The starting design is a 118-residue nanobody (VHH) that meets its target, a DUF4279 domain-containing protein from Burkholderiales, with all three CDRs and part of its framework.

Target sequence: MQERRDVYAYFWVEGYFVSHADISARLGLTPSSTRSLGEQGRYGAPARANGWELLSPLARGEGLLQDYLDSLLDLLESRAAAVRELASDYSAGINCVGYYHGANPGLHLSRRLIARLAALNLPVDFDLYNYGHDRTA

Starting nanobody: EVQLVESGGGLVQPGGSLRLSCAASGFTFSDYFMSWVRQAPGKGLEWIGRINDLGSTKYNPSLKSLVTISRDNSKNTLYLQMNSLRAEDTATYYCAILGHGPHGNNSWGQGTTVTVSS

This is the structural model for those sequences.
């Protein structure tokens, strides 16, 4: 049986009406992507809020989800005060996305990782899909 | 299913006051930041303000003296109080979850129309 994974994580800020550049300036970070409210999305639906996203420095691939989180948190913690302020002013958080083939992978978040998320005042979303074991065809 | 339903719109004279309501269902209302946004005919969207899960508010500076946002978590209801209304306040008013909502997506109500006219 072949086990595979395709994992990534990103930080997001949404629901602001200031410019995307204002968000970037407050954080001192360059986003991986932005979207403007009403903008045509890649699947045809218009964007329902302004959004600002920063991918984990660990590239999308076969890593463990906690490694994507650790890498992203290392970056965000260098801007901790600004991150907490944005999370208070607007909606902000982390999203973790995983596509799996094989047995359910499980998820381990260490006490240290949980404490780091809490210190930044960030919710975490998990978008995890397991398609089971690969088919031979 | 997340539902946000605005009510309380209608015709009001200049100088009048109006309170809008937004009834929420299908999610744990108290966990989410809630926002009010409006759109005047032929204009873009204008953010009015938001109230966080702890009841703290932040407002568009240009509207701060004219509006008050509140929530009643026991009734799953968001409110917008507007005072000293003028013709330029004529708009469709929306309640929204503008961040990641209960299903990871933003949510908007259908809106309620306020017309300020003598």
């Amino acid at each position: 049986m072949q086990e595979r994974r395709d994992v990534y994580a990103y930080f997001w800020v949404e629901g602001y009406f200031v410019s995307h550049a204002d968000i970037s300036a407050r954080l001192g970070l360059t986003p991986s992507s932005t979207r403007s409210l009403g903008e045509q999305g890649r699947y045809g639906a218009p964007a329902r809020a302004n959004g600002w996203e920063l991918l984990s420095p660990l590239a999308r691939g076969e890593g463990l989800l906690q490694d994507y989180l650790d890498s992203l948190l290392d970056l965000l913690e260098s801007r901790a005060a600004a991150v907490r302020e944005l999370a208070s002013d607007y909606s902000a958080g982390i999203n973790c996305v995983g596509y799996y083939h094989g047995a359910n992978p499980g998820l381990h978040l260490s006490r240290r990782l949980i404490a780091r998320l809490a210190a930044l005042n960030l919710p975490v979303d998990f978008d995890l899909y397991n398609y089971g074991h690969d088919r031979t065809a | 299913e997340v539902q946000l339903v605005e009510s309380g719109g209608g015709l009001v004279q200049p100088g009048g006051s109006l309170r809008l309501s937004c009834a929420a269902s299908g999610f744990t209302f108290s966990d989410y930041f809630m926002s009010w946004v409006r759109q005047a005919p032929g204009k873009g969207l204008e953010w009015i303000g938001r109230i966080n899960d702890l009841g703290s508010t932040k407002y568009n500076p240009s509207l701060k003296s004219l509006v008050t946002i509140s929530r009643d978590n026991s009734k799953n209801t968001l409110y917008l109080q507007m005072n000293s209304l003028r013709a330029e306040d004529t708009a469709t008013y929306y309640c929204a979850i503008l961040g990641h909502g209960p299903h990871g997506n933003n949510s908007w109500g259908q809106g309620t129309t306020v017309t300020v006219s003598s």

The structures and binding effects described here may be plausible, but all are computed predictions rather than measurements. Numbering runs sequentially along each chain and follows no antibody scheme.

In CDR3, H100 packs against target W12, hydrogen-bonds to target W12 and D125, and bonds through its backbone to target E14. Nearby, L98 rests on target G15 and F17, and N106 meets target E14 and R48. F33 of CDR1 lies against target Y90, while CDR2 reaches a target helix, with R50 bonding to the backbone of its S88 and D89 and K58 leaning on its D89. Framework residues L45, W47 and W108 cover target L37, F17 and R48, respectively.

## Design 1: H100G

H100G removes the side chain that touches target W12 and D125. The mutation is predicted to improve binding, and this design becomes the parent. Glycine keeps the backbone hydrogen bond to target E14, and the pose shifts so that the backbones of binder L98 and G99 bond to target G15 and S91, respectively. The histidine, despite its contacts, may have kept the loop from settling well.

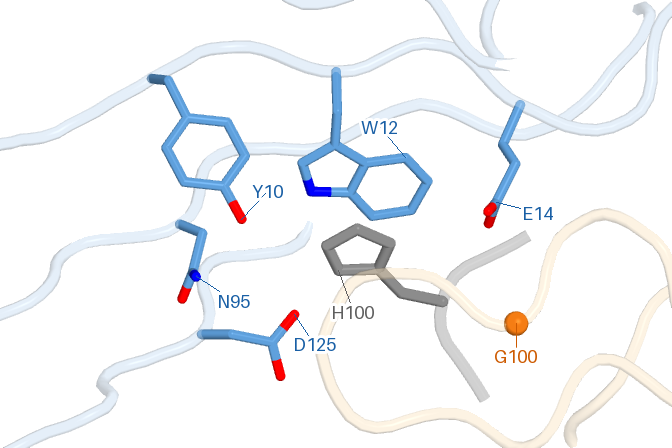
H100G, with the old side chain in gray, the new residue in orange and target Y10, W12, E14, N95 and D125 in blue. Dashes in these pictures mark polar contacts in a single prediction; some don't hold up in repeat predictions, and the text doesn't count them.

## Design 2: F33H

F33H puts a more polar ring where phenylalanine lies against target Y90 and S91. The calculation disfavors it, so the parent stays. Histidine still touches target S91 but trades the packing on target Y90 for a hydrogen bond to its backbone, and binder H103 loses contact with target D127. The new bond probably does not repay the lost aromatic packing.

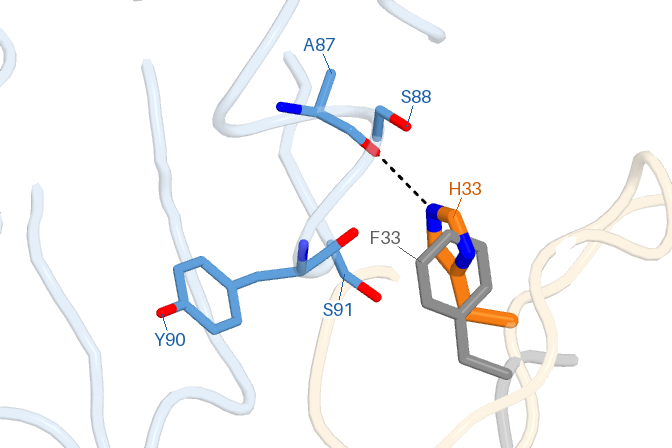
F33H beside target A87, S88, Y90 and S91.

## Design 3: G99S/H103R

Two CDR3 residues change: G99, whose backbone bonds to target S91, and H103, which rests on target D125 and D127. The pair is expected to hurt and is not kept. In a shifted pose, both new residues only graze the target, and binder L98 gains some contacts but loses its backbone bond to target G15 and its packing on target F17 and A49. Neither mutation can be blamed alone.

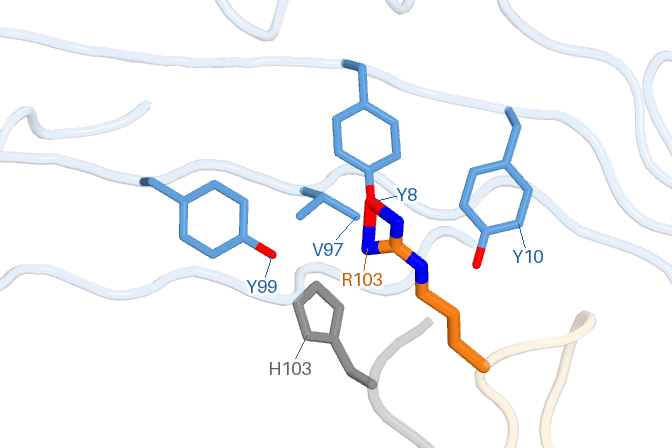
H103R near target Y8, Y10, V97 and Y99, with the old binder laid onto the new pose.

## Design 4: F33H/H103F

Here F33H, at the contact with target Y90 and S91, is combined with H103F, at the contact with target D125 and D127. Binding is predicted to be severely impaired, and the parent is retained. The model finds no reliable pose, so there are no contacts to interpret. F33H alone is less damaging, which suggests that H103F adds to the loss.

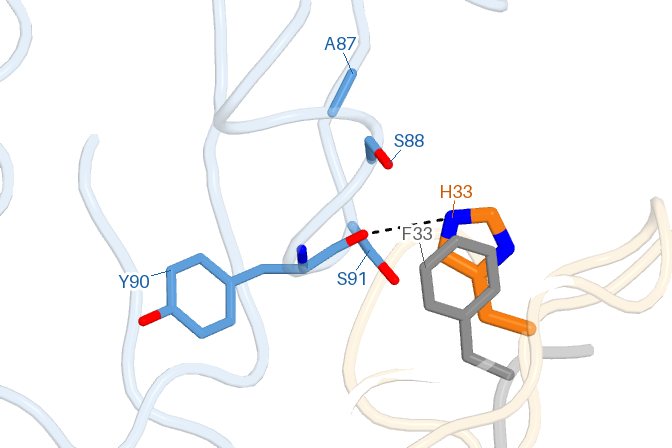
The F33H mutation of this pair, with target A87, S88, Y90 and S91.

## Design 5: H103N

H103N offers target D125 and D127 a small amide in place of the histidine ring. It is strongly disfavored by the calculation and is dropped. The nanobody cannot be placed with confidence, leaving the cause uncertain, but polarity alone seems insufficient to replace histidine in this parent.

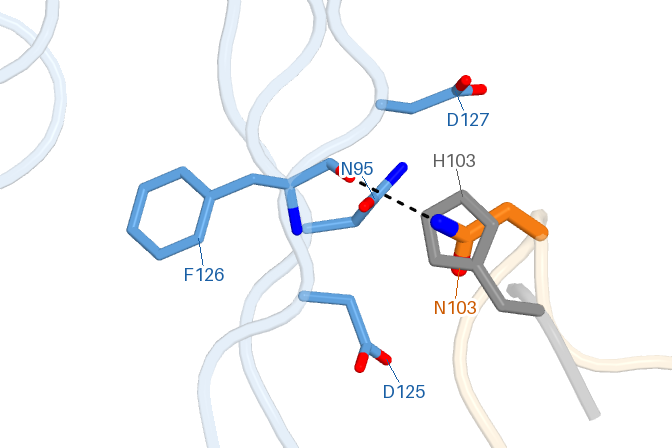
H103N with target N95, D125, F126 and D127.

## Design 6: H103Y

H103Y presents a larger ring with a hydroxyl to the same two target aspartates. This is expected to hurt badly, and the parent keeps its histidine. Again no trustworthy pose emerges. Taken together, the mutations at 103 suggest that this parent relies on histidine's particular shape and polarity beside the acidic pair.

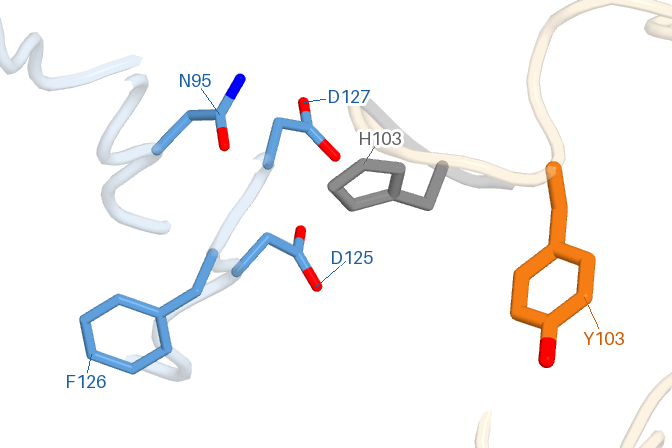
H103Y with target N95, D125, F126 and D127.

## Design 7: R50N

R50N shortens and neutralizes the CDR2 residue that bonds to the backbone of target S88 and D89. The calculation favors the mutation, and it is carried forward. Asparagine bonds to the backbone of target G15 instead, and the pose shifts. Binder V37 now meets target L37, while binder A96 packs against target R48 and the binder I97 backbone bonds to that arginine. Binder L98 gives up its bond to target G15 and its packing on target F17 and A49. The shorter side chain may let the whole nanobody sit more comfortably.

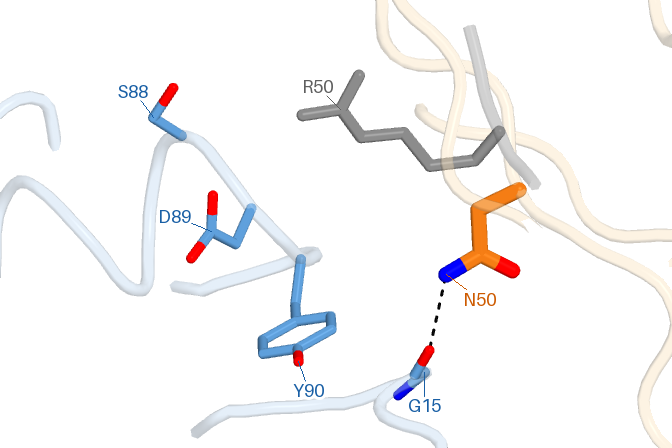
R50N among target G15, S88, D89 and Y90.

## Design 8: I97Y

I97Y places an aromatic side chain on a CDR3 residue that bonds to target R48 through its backbone. Predicted binding improves, making this the new parent. Tyrosine keeps that bond and adds no target contact, so the contacts do not explain the gain.

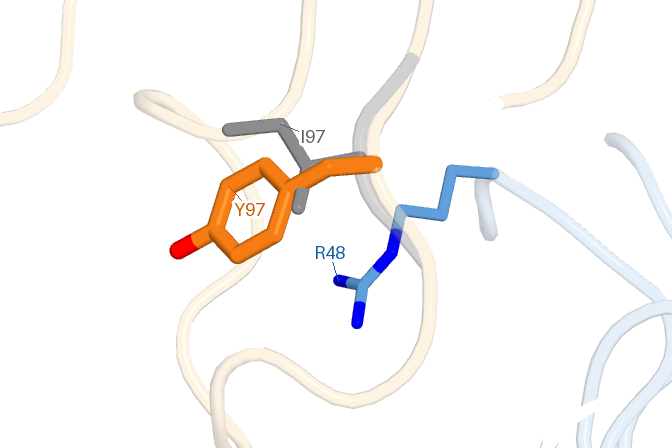
I97Y next to target R48.

## Design 9: H103Y

H103Y is now made in a parent whose H103 only brushes target Y129. Predicted binding is essentially unchanged, and the mutation is not adopted. The tyrosine finds no lasting contact with the target. The contrast with design 6 probably arises because position 103 has left target D125 and D127, so its side chain matters less in this pose.

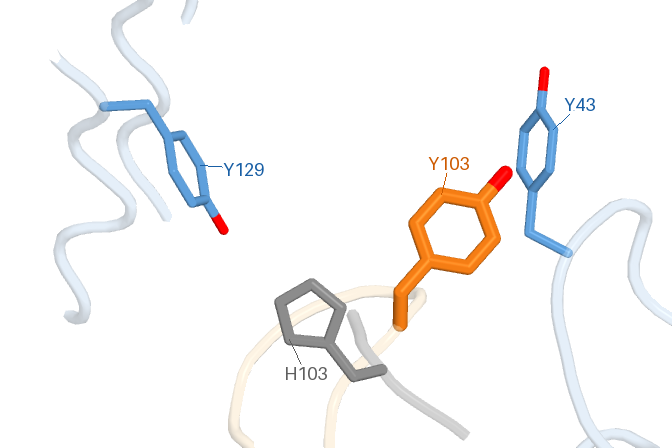
H103Y with target Y43 and Y129.

## Design 10: L98M/N105G

In CDR3, L98 packs against target E14, G15 and S91, while N105 just grazes target A45. Changing them to methionine and glycine is predicted to impair binding, so neither is kept. Methionine retains target E14 but otherwise moves to target R48 and A49, and glycine makes no stable contact. Either the altered packing or a looser loop could be responsible.

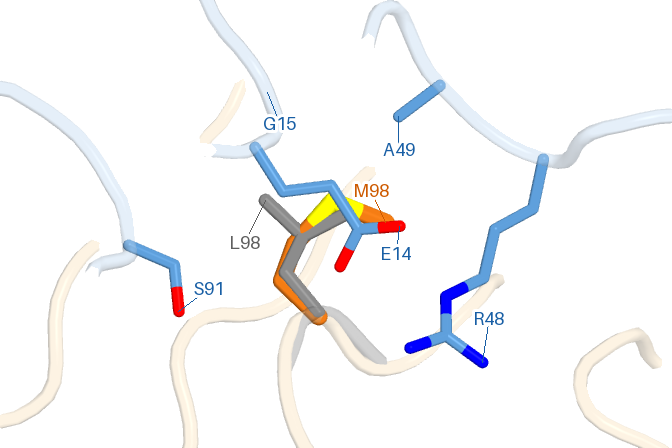
L98M among target E14, G15, R48, A49 and S91.

## Design 11: S107Q

S107Q lengthens a polar CDR3 side chain that hydrogen-bonds to target R48. It is expected neither to help nor to hurt, and serine stays. Glutamine only skims the arginine, which suggests that the serine's hydrogen bond contributes little.

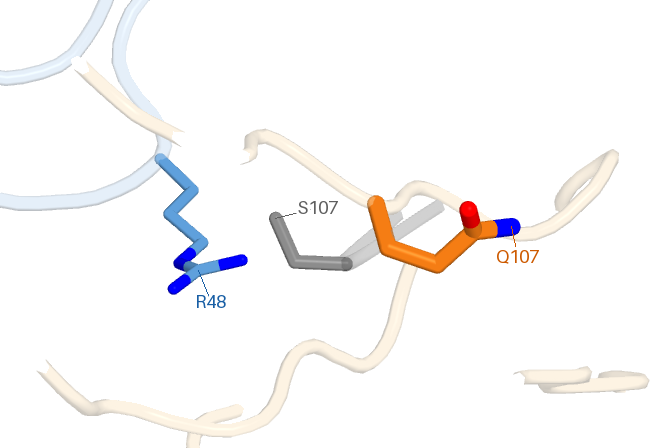
S107Q next to target R48.

## Design 12: N50Y

N50Y puts a bulky ring in place of the asparagine bonded to the backbone of target G15. The design is disfavored by the calculation and set aside. Tyrosine bonds to the backbone of target D89 and lies against target Y90. Both large residues seen here, arginine and tyrosine, reach toward the target helix, so a compact residue bonding to target G15 appears the better fit.

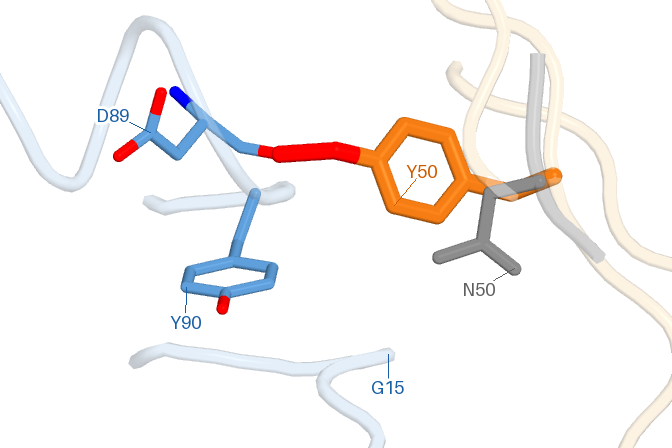
N50Y with target G15, D89 and Y90.

## Design 13: Y97I/G100R

Y97I restores isoleucine where the binder backbone bonds to target R48, and G100R adds a long, positive side chain where glycine has no consistent contact. The pair is predicted to improve binding and becomes the parent.

I97 keeps the backbone bond. R100 forms salt bridges with target E14 and E53, hydrogen-bonds to target Y10, and packs against target W12, N95 and D125. Arginine seems to suit this acidic, aromatic patch well enough to offset the nearby positive charges of target R35 and R48. This design differs from design 7 only by G100R and ranks above it, which credits the arginine. Whether Y97I helps or hurts alongside it is unknown.

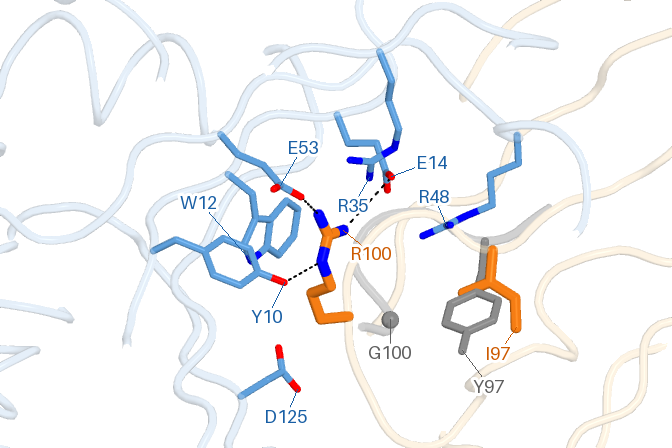
Y97I/G100R with target Y10, W12, E14, R35, R48, E53 and D125.

## Design 14: G99Y

G99Y adds a large ring to the CDR3 glycine whose backbone bonds to target E14 and R48. It is expected to hurt, and glycine is retained. Tyrosine preserves both bonds, packs against target W12 and D125, and hydrogen-bonds to the latter. However, binder R100 loses its bond to target Y10 and binder L98 rearranges its contacts. The ring may compete for the surface that R100 already uses.

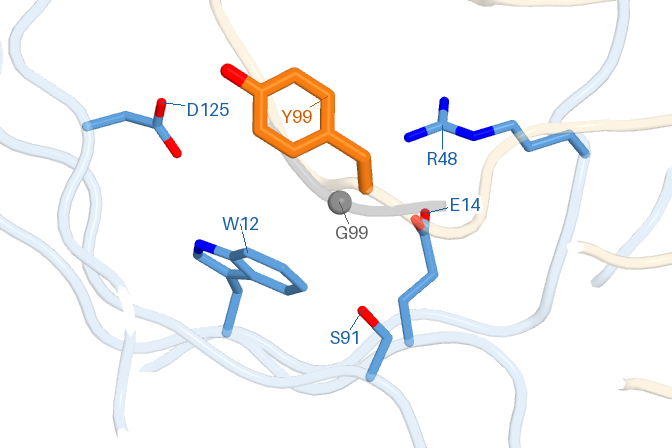
G99Y among target W12, E14, R48, S91 and D125.

## Design 15: F33H

F33H is made in the current parent, where phenylalanine still lies against target Y90 and S91. The calculation strongly disfavors it, and the parent stands. Histidine again swaps packing on target Y90 for a bond to its backbone, and this time the backbones of binder I97 and G99 lose their bonds to target R48. F33 may therefore help hold CDR3 in position on the target.

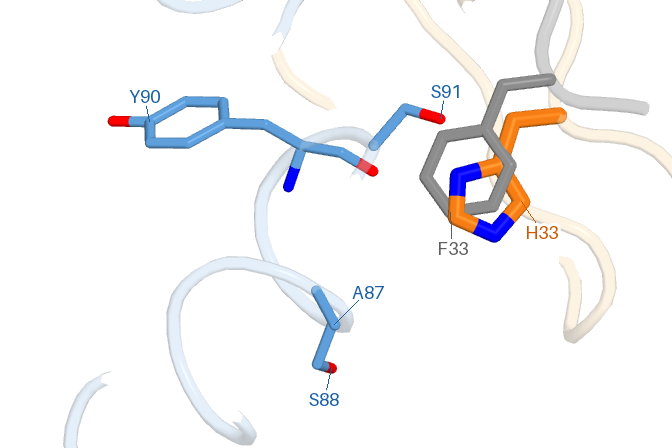
F33H near target A87, S88, Y90 and S91.

## Design 16: F33P

F33P replaces the aromatic ring on target Y90 and S91 with a small residue that restricts the backbone. A large loss of binding is predicted, so it is not kept. Proline scarcely reaches target S91, the same two backbone bonds to target R48 disappear, and binder R100 loses its salt bridge with target E14. As with histidine, losing the packing on target Y90 seems to unsettle the wider interface.

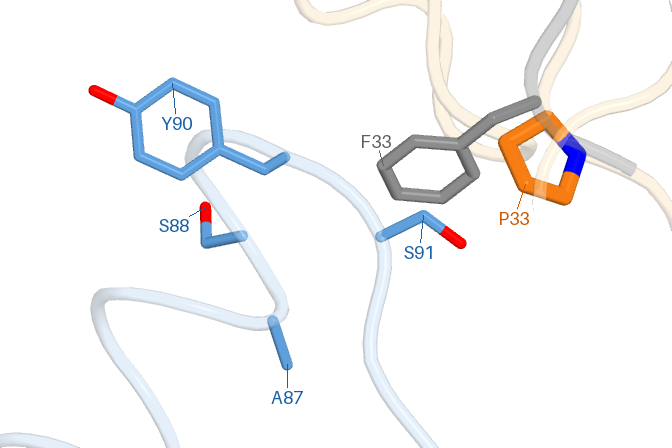
F33P near target A87, S88, Y90 and S91.

## Design 17: A96Y

A96Y enlarges the small CDR3 residue that sits against target R48. This is expected to hurt greatly, and alanine stays. Tyrosine packs against target R48 and A49 and bonds to the arginine's backbone, and a few contacts form elsewhere. Yet binder I97 and G99 again lose their backbone bonds to target R48, suggesting that the ring disrupts the fit between that arginine and the loop.

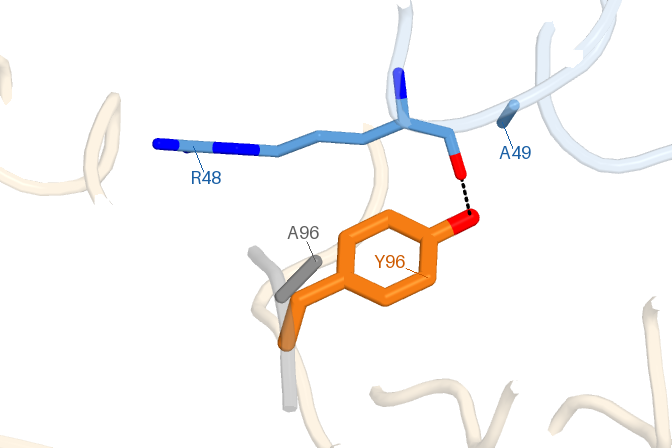
A96Y beside target R48 and A49.

## The final design and what the target wants

The best design overall is design 13, which differs from the start by R50N/H100R. The calculation favors it over the start by a wide margin and models its interface with confidence.

Final nanobody: EVQLVESGGGLVQPGGSLRLSCAASGFTFSDYFMSWVRQAPGKGLEWIGNINDLGSTKYNPSLKSLVTISRDNSKNTLYLQMNSLRAEDTATYYCAILGRGPHGNNSWGQGTTVTVSS

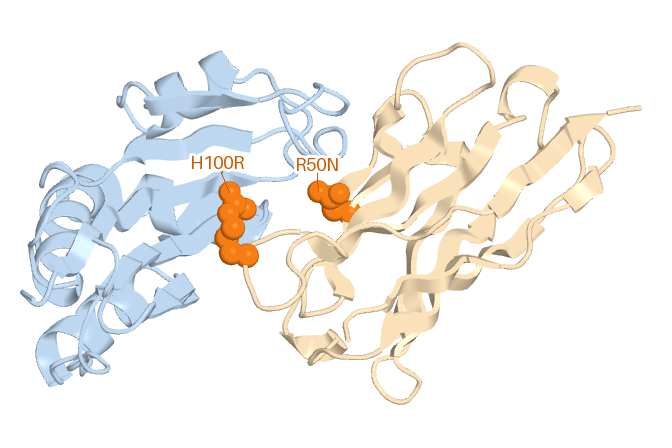
The final complex, with the target in pale blue, the binder in pale orange and the side chains changed by R50N/H100R as orange spheres.

The predictions favor arginine at binder position 100, reaching target E14 and E53 beside target Y10 and W12. They also favor phenylalanine at 33 against target Y90 and S91, and a compact asparagine at 50 bonded to the backbone of target G15. CDR3 does best with small residues at 96 and 99 and with the backbones of 97 and 99 bonded to target R48. Binder L98 rests on target E14 and S91, and hydrophobic framework residues, never varied here, cover target L37, F17 and R48.

Position 107 tolerates glutamine, whereas 103 tolerates tyrosine only once it has moved away from target D125 and D127. The predictions argue against histidine or proline at 33 and against bulk at 50, 96 or 99, where a larger side chain can make new contacts at the apparent expense of more useful ones.